# Designing a minibinder for a Kurthia DUF695 protein

The binder covers a mostly helical surface of the DUF695 domain-containing protein from Kurthia, where nonpolar, polar and charged side chains lie beside several loops. It is a 69-residue minibinder that faces this target with its second and third helices.

Target sequence: MGYVTYLGINFPVDDLTIAKDFNFHLNSEHTDRLALTTVQNEFLHTKYVYAIQLPGELDDLNPQAKIESPIDYELARESLALLILLLRNNLHANDFAAVYFCWFGDEEEKLLGAAEIDLLSSQIPEIHTEERFLIRFNK

Starting binder: SMTPEEVREKAASLLDQAQDILDTGSGTSNEIAFLLSEFISVIKEGNAEEAQKDLMDRKEAIVQEALDQ

Folding the sequences together gives this model.
């Protein structure tokens, strides 16, 4: 088991304007309803929560990974960019979304870090992620 | 499974499509995001990240151009 990434949004995933063939997967193999409820209530605070799988792991968004595993860092940056583009086009004005990632089984542990991203910015900020990390996306 | 040549052709085609949307204004950033997601998947399944560095650089430029919109 590796890291699990949870997406919180305030509308059902069916309302995302996503082509049928979009590879932004809902990862049912890591889905635990208790874990989803815990993450929703403690960290995401959104109406809907999904376990998702991104091309890169967001826990690689850090300076050490940039030096030691630059390809993994680049994939993580691209996954973040993909998520920003998707959310920018699908969230209503003044709405928010969030992602939370942790090691599988750590869903009840304390948050270690957080960041906020303005979806209307043309710049993807440098984020220094660590275990059990929350990213909030504001429109 | 795809050969290295097929990986490169598919990946480049996806970038060409995304760039065309940007150049013509004919689509949305959702469409660009979907094409880039498929591009990353093709590169990753082909184990081609290092060998296709020029395509990764092209993709990064497309992402930045989309964000600038």
């Amino acid at each position: 088991m590796g890291y699990v990434t949870y997406l919180g949004i305030n509308f059902p995933v069916d309302d995302l304007t996503i082509a049928k063939d979009f590879n932004f997967h809902l990862n049912s193999e890591h889905t635990d309803r208790l874990a989803l409820t815990t993450v929703q209530n403690e960290f995401l605070h959104t109406k809907y929560v999904y376990a998702i799988q991104l091309p890169g792991e967001l826990d690689d968004l850090n300076p050490q990974a940039k030096i030691e595993s630059p390809i993994d860092y680049e994939l993580a940056r691209e996954s973040l960019a993909l998520l920003i583009l998707l959310l920018r086009n699908n969230l209503h004005a003044n709405d928010f979304a969030a992602v939370y990632f942790c090691w599988f089984g750590d869903e009840e542990e304390k948050l270690l870090g957080a960041a906020e991203i303005d979806l209307l910015s043309s710049q993807i900020p440098e984020i220094h992620t660590e275990e059990r990390f929350l990213i909030r996306f504001n429109k | 499974s795809m050969t290295p040549e097929e990986v490169r052709e598919k990946a480049a085609s996806l970038l060409d499509q995304a760039q065309d949307i940007l150049d013509t204004g004919s689509g949305t950033s959702n469409e660009i995001a979907f094409l880039l997601s498929e591009f990353i998947s093709v590169i990753k399944e082909g184990n081609a990240e290092e060998a296709q560095k020029d395509l990764m650089d092209r993709k990064e430029a497309i992402v930045q151009e989309a964000l600038d919109q």

All structures and binding effects described here are computed, and none has been measured. Each step makes one or more substitutions in the current lead, the best binder up to that point.

## 1. What does changing serine 29 to asparagine do?

Predicted affinity is about the same, so the starting design remains the current lead. In the binder's second helix, Ser29 hydrogen-bonds to target Asn89. The longer asparagine rests against that residue instead, with no evident net gain.

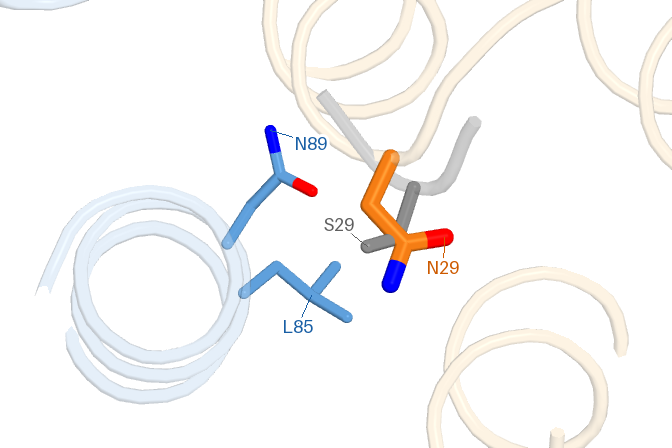
Serine 29 to asparagine, with the old side chain in gray, the new one in orange, and target Leu85 and Asn89 in blue. These views use one predicted model apiece and draw its polar contacts as dashes; only those that persist from model to model count as bonds in the text.

## 2. What if serine 29 to asparagine comes with phenylalanine 34 to arginine?

Again predicted affinity hardly moves, and neither substitution is kept. Binder Asn29 behaves as before, while position 34 exchanges an aromatic contact with target Phe22 for contact with Asp21. The ring appears dispensable in this design.

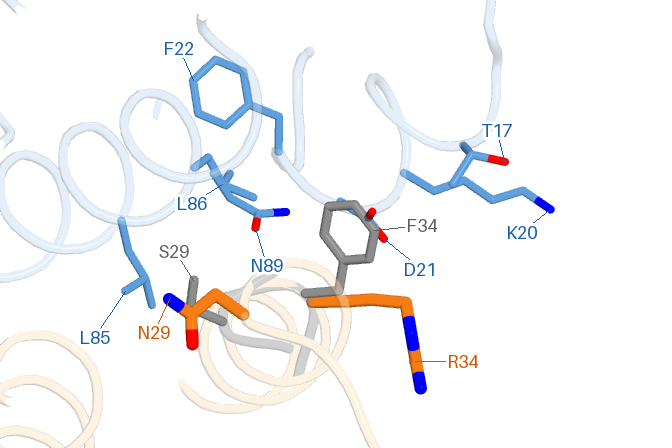
Phenylalanine 34 to arginine and serine 29 to asparagine, near target Asp21, Phe22 and Asn89.

## 3. How do isoleucine 40 to leucine and glutamate 60 to arginine fare?

Predicted affinity is much higher, and this variant becomes the current lead. Glu60, in the binder's third helix, has no stable partner, whereas Arg60 forms salt bridges with target Glu74 and Glu78. Binder Leu40 keeps isoleucine's contacts with target Pro55 and Glu78 but loses Leu75. Elsewhere, new contacts include binder Leu36 against target Leu82 and a hydrogen bond from binder Lys59 to the Glu78 backbone.

Placing a positive charge beside two acidic side chains is a plausible reason, though this step cannot divide the credit between the substitutions.

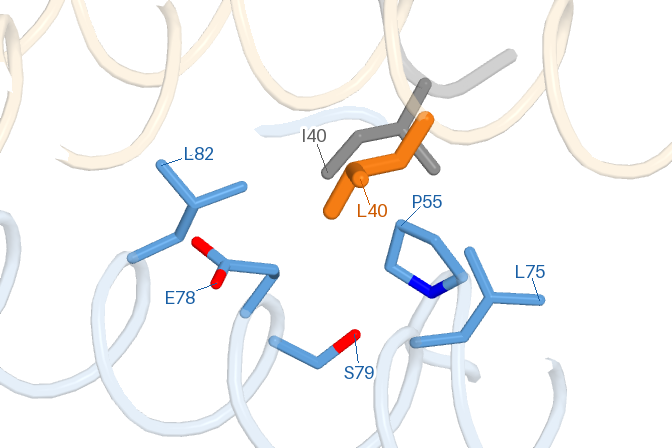
Isoleucine 40 to leucine, among target Pro55, Leu75 and Glu78.

## 4. What follows from glutamate 49 to phenylalanine?

The current lead stays, as predicted affinity is similar. Glu49, in a binder loop, lies against target Ile71, and the ring reaches Glu74 as well. Meanwhile binder Met56 shifts from target Glu74 to Glu78, so the packing may be more rearranged than improved.

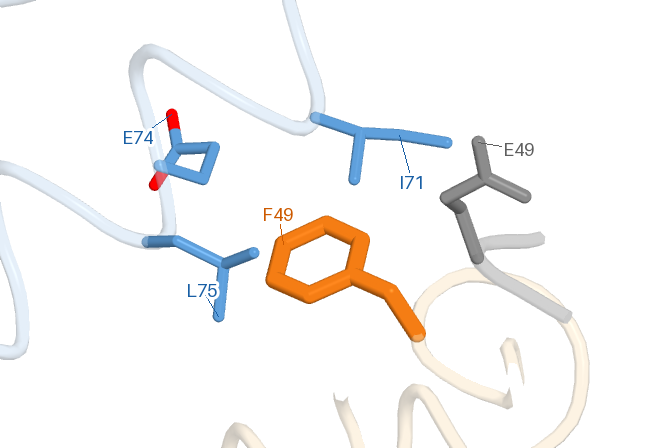
Glutamate 49 to phenylalanine, beside target Ile71, Glu74 and Leu75.

## 5. What about serine 41 to threonine with lysine 59 to tyrosine?

The pair leaves predicted affinity essentially unchanged and is set aside. Binder residue 41 only grazes the target in either form. Binder Tyr59 keeps the hydrogen bond to the backbone of target Glu78 but lacks lysine's salt bridge and its contact with target Leu82. The contacts do not explain why these losses cost so little.

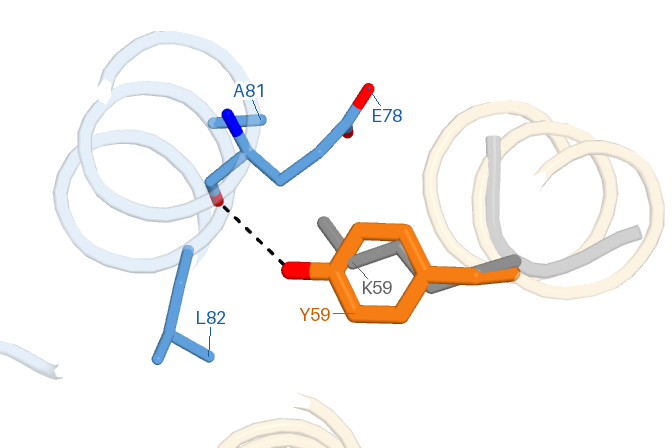
Lysine 59 to tyrosine, facing target Glu78, Ala81 and Leu82.

## 6. How do serine 37 to phenylalanine and lysine 59 to arginine affect binding?

Predicted affinity holds level, and the current lead stands. Binder Ser37 only brushes the target, while the ring lies against target Phe22, Leu54, Pro55 and Leu82. Binder Arg59 reproduces lysine's interactions. More contact brings no net benefit here, although the substitutions could be offsetting each other.

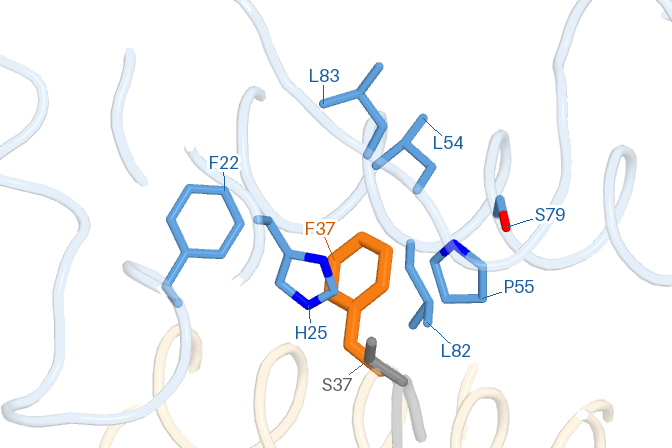
Serine 37 to phenylalanine, among target Phe22, Leu54, Pro55 and Leu82.

## 7. What is the effect of arginine 60 to glutamine?

Predicted affinity is much lower, so the binder keeps Arg60. Neutral glutamine loses the salt bridges to target Glu74 and Glu78 and scarcely reaches the latter. Binder Lys59 also loses contact with target Leu82. This single substitution supports the inference that arginine contributes strongly to the gain in step 3.

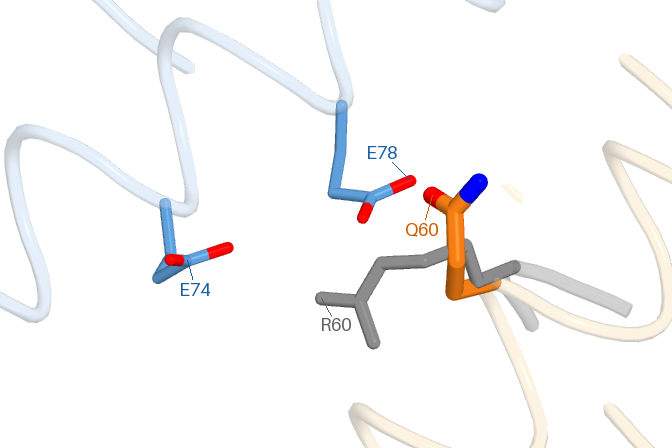
Arginine 60 to glutamine, opposite target Glu74 and Glu78.

## 8. What do arginine 60 to glutamate and aspartate 68 to glutamate do together?

They give much lower predicted affinity and are dropped. Binder Glu60 replaces the salt bridges with a negative charge near target Glu74 and Glu78, and binder Lys59 loses its hydrogen bond. Binder residue 68 stays in marginal contact with target Ser122, making charge reversal the likelier cause.

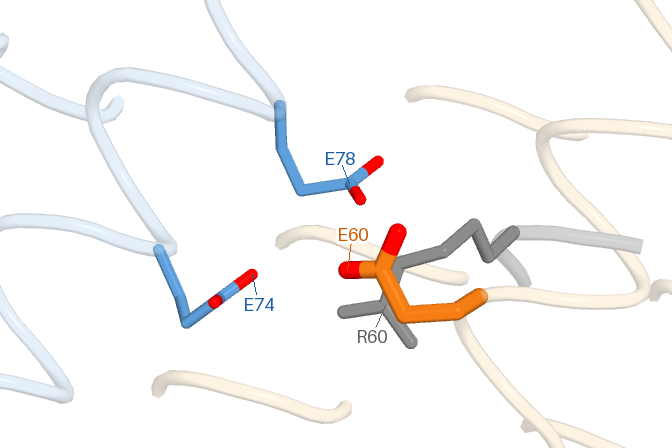
Arginine 60 to glutamate, beside target Glu74 and Glu78.

## 9. How does the binder respond to asparagine 30 to glutamate?

Its predicted affinity is lower, and Asn30 stays. This second-helix amide hydrogen-bonds to target Asn89 and Asn90 and touches Asp21 and Leu86. Glutamate gives these up for contact with target Ile18, perhaps because its charged group cannot donate hydrogen bonds.

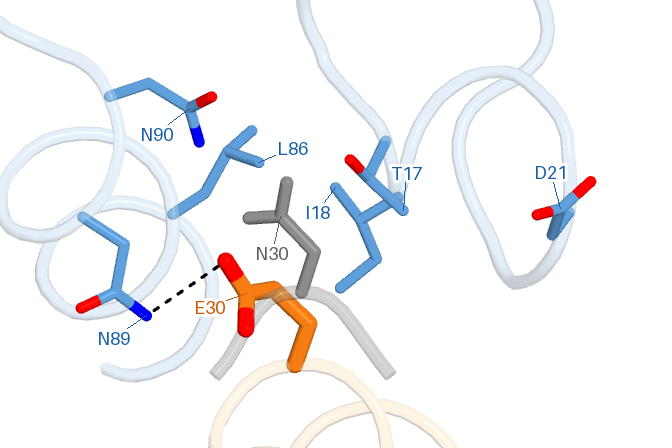
Asparagine 30 to glutamate, near target Ile18, Asn89 and Asn90.

## 10. What comes of serine 29 to histidine plus asparagine 30 to leucine?

Lower predicted affinity leaves the current lead in place. Binder Ser29 sits against target Leu85 and Asn89, while histidine only skims Asn89. Binder Leu30 meets target Ile18 and Leu86 but cannot make asparagine's hydrogen bonds. That loss echoes step 9, though either substitution may contribute.

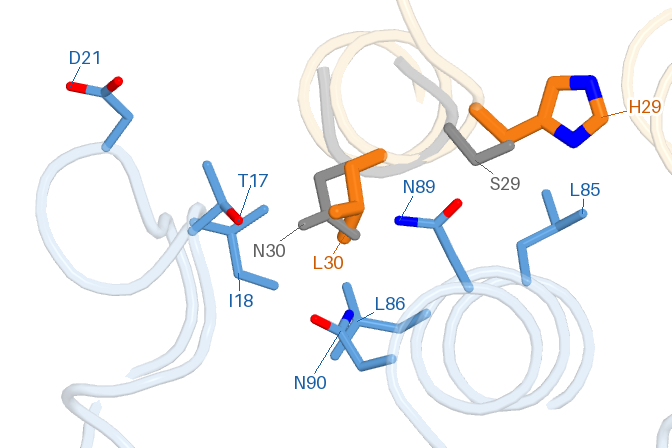
Asparagine 30 to leucine and serine 29 to histidine, with target Ile18, Leu86, Asn89 and Asn90.

## 11. What happens with methionine 56 to lysine and glutamine 64 to arginine?

Predicted affinity is far lower, and both are discarded. In the current lead's third helix, Met56 rests on target Glu74 and Gln64 hydrogen-bonds to the backbone of target Ser122. The variant cannot be placed reliably on the target, so its contacts offer no explanation.

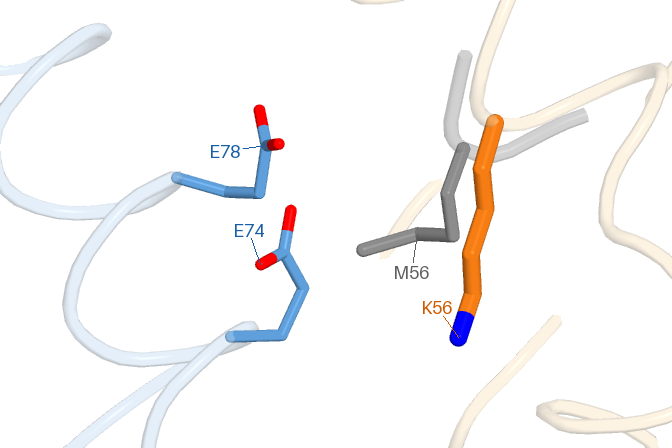
Methionine 56 to lysine, with target Glu74 and Glu78.

## 12. How does leucine 40 to histidine turn out?

Predicted affinity is much lower, so the binder retains Leu40. Histidine still touches target Pro55 and Glu78 and adds Leu75. However, target Glu78 loses its hydrogen bond from binder Lys59 and its salt bridge with binder Arg60. The rigid, polar ring probably disturbs this neighboring network.

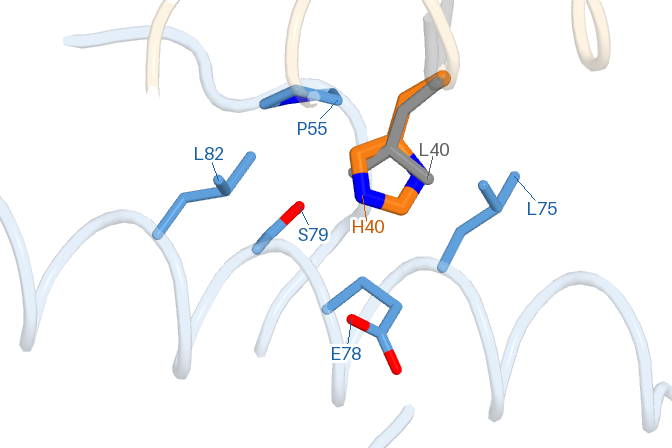
Leucine 40 to histidine, among target Pro55, Leu75 and Glu78.

## 13. What does lysine 59 to tyrosine do alone?

On its own it gives lower predicted affinity and is not kept. As in step 5, tyrosine preserves the backbone hydrogen bond to target Glu78 but loses the salt bridge and the Leu82 contact. Lysine's charge and flexible chain seem to suit this site. Binder Thr41 may compensate in step 5, though its faint contacts do not show how.

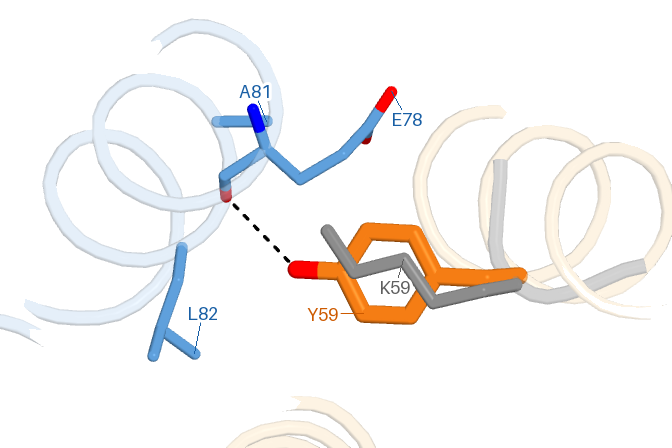
Lysine 59 to tyrosine, next to target Glu78, Ala81 and Leu82.

## 14. Does phenylalanine 34 to glutamate make a difference?

Predicted affinity is about equal, and the binder keeps Phe34. In the current lead the ring touches target Asp21, whereas glutamate touches Ala19. Together with step 2, this suggests a position that tolerates either charge.

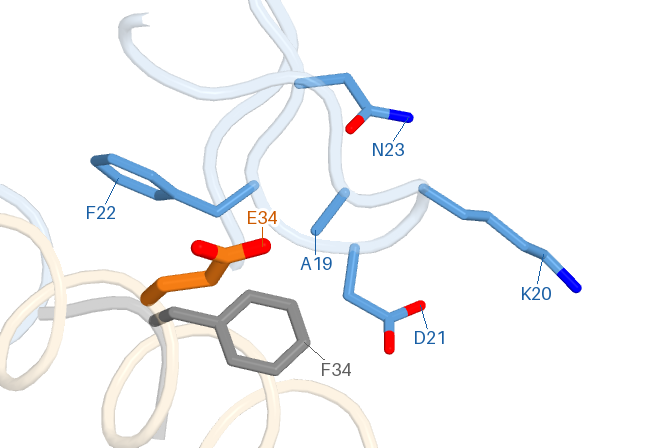
Phenylalanine 34 to glutamate, alongside target Ala19, Asp21 and Phe22.

## 15. What does serine 29 to asparagine do in the current lead?

Predicted affinity is much higher, and Asn29 joins Leu40 and Arg60 in the current lead. Both serine and asparagine lie against target Leu85 and Asn89, so the contacts do not account for the gain. The same substitution is neutral in step 1, which suggests that its value depends on the rest of the binder.

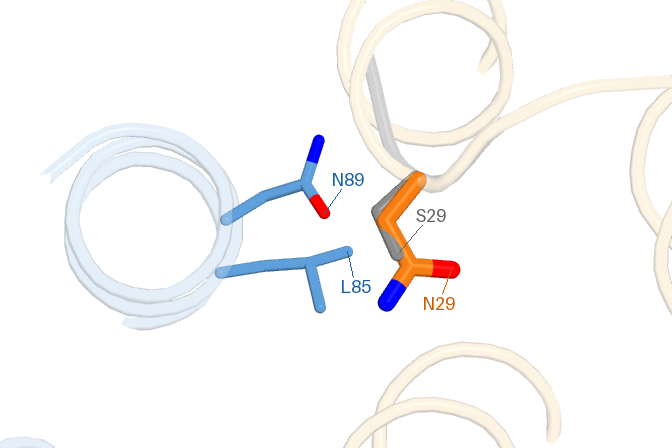
Serine 29 to asparagine, beside target Leu85 and Asn89.

## 16. What is the result of alanine 66 to glutamate?

The variant has far lower predicted affinity and is set aside. Both side chains touch target Leu85 from the third helix, but with glutamate the binder shifts. Its Asn29 leaves target Leu85, and its Asn30 loses target Leu86 and the hydrogen bond to Asn89. A larger, charged group probably fits poorly against this nonpolar surface.

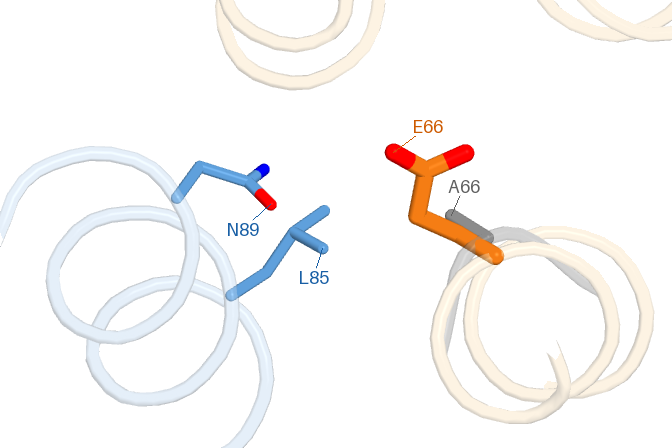
Alanine 66 to glutamate, near target Leu85 and Asn89.

## 17. How does serine 37 to leucine fare?

Predicted affinity is higher, and the substitution is kept. Where serine makes only glancing contact with target Pro55 and Leu82, leucine settles against both and against Phe24. Binder Lys44 also gains packing with Pro55. Covering this hydrophobic patch probably helps, though shape may matter too, since phenylalanine paired with Arg59 brings no gain in step 6.

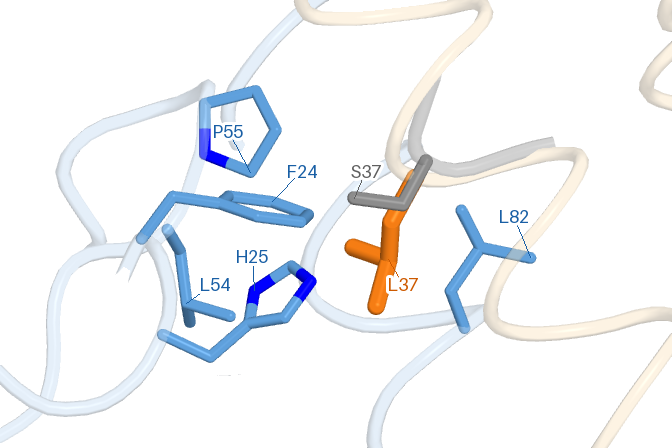
Serine 37 to leucine, among target Phe24, Pro55 and Leu82.

## Which design comes out best?

The design from step 17, carrying Asn29, Leu37, Leu40 and Arg60, has much higher predicted affinity than the start, and its interface is modelled with confidence.

Final binder: SMTPEEVREKAASLLDQAQDILDTGSGTNNEIAFLLLEFLSVIKEGNAEEAQKDLMDRKRAIVQEALDQ

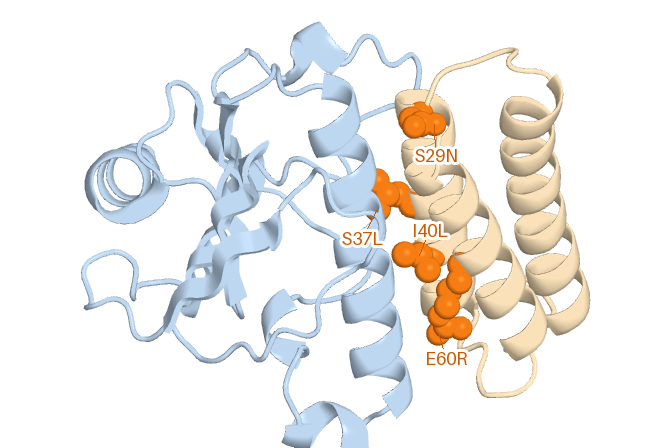
The whole final complex, with the target in pale blue, the binder in pale orange and side chains that differ from the start as orange spheres.

## What does this target want from a binder?

The predictions favor positive side chains facing target Glu74 and Glu78, supplied by binder Arg60 and Lys59. They favor leucines at binder positions 37 and 40 over target Pro55 and Leu82, although Leu40 is never compared with isoleucine in isolation. Near target Asn89 and Asn90 they favor amides, with binder Asn30 making hydrogen bonds and Asn29 helping once Leu40 and Arg60 are present. The binder's small Ala66 and its untested neighbor Leu67 cover target Leu85, while binder positions 34 and 49 appear tolerant.

The predictions argue against glutamine or glutamate at binder position 60, tyrosine alone at 59, histidine at 40, glutamate at 66, loss of the amide at 30, and Lys56 combined with Arg64.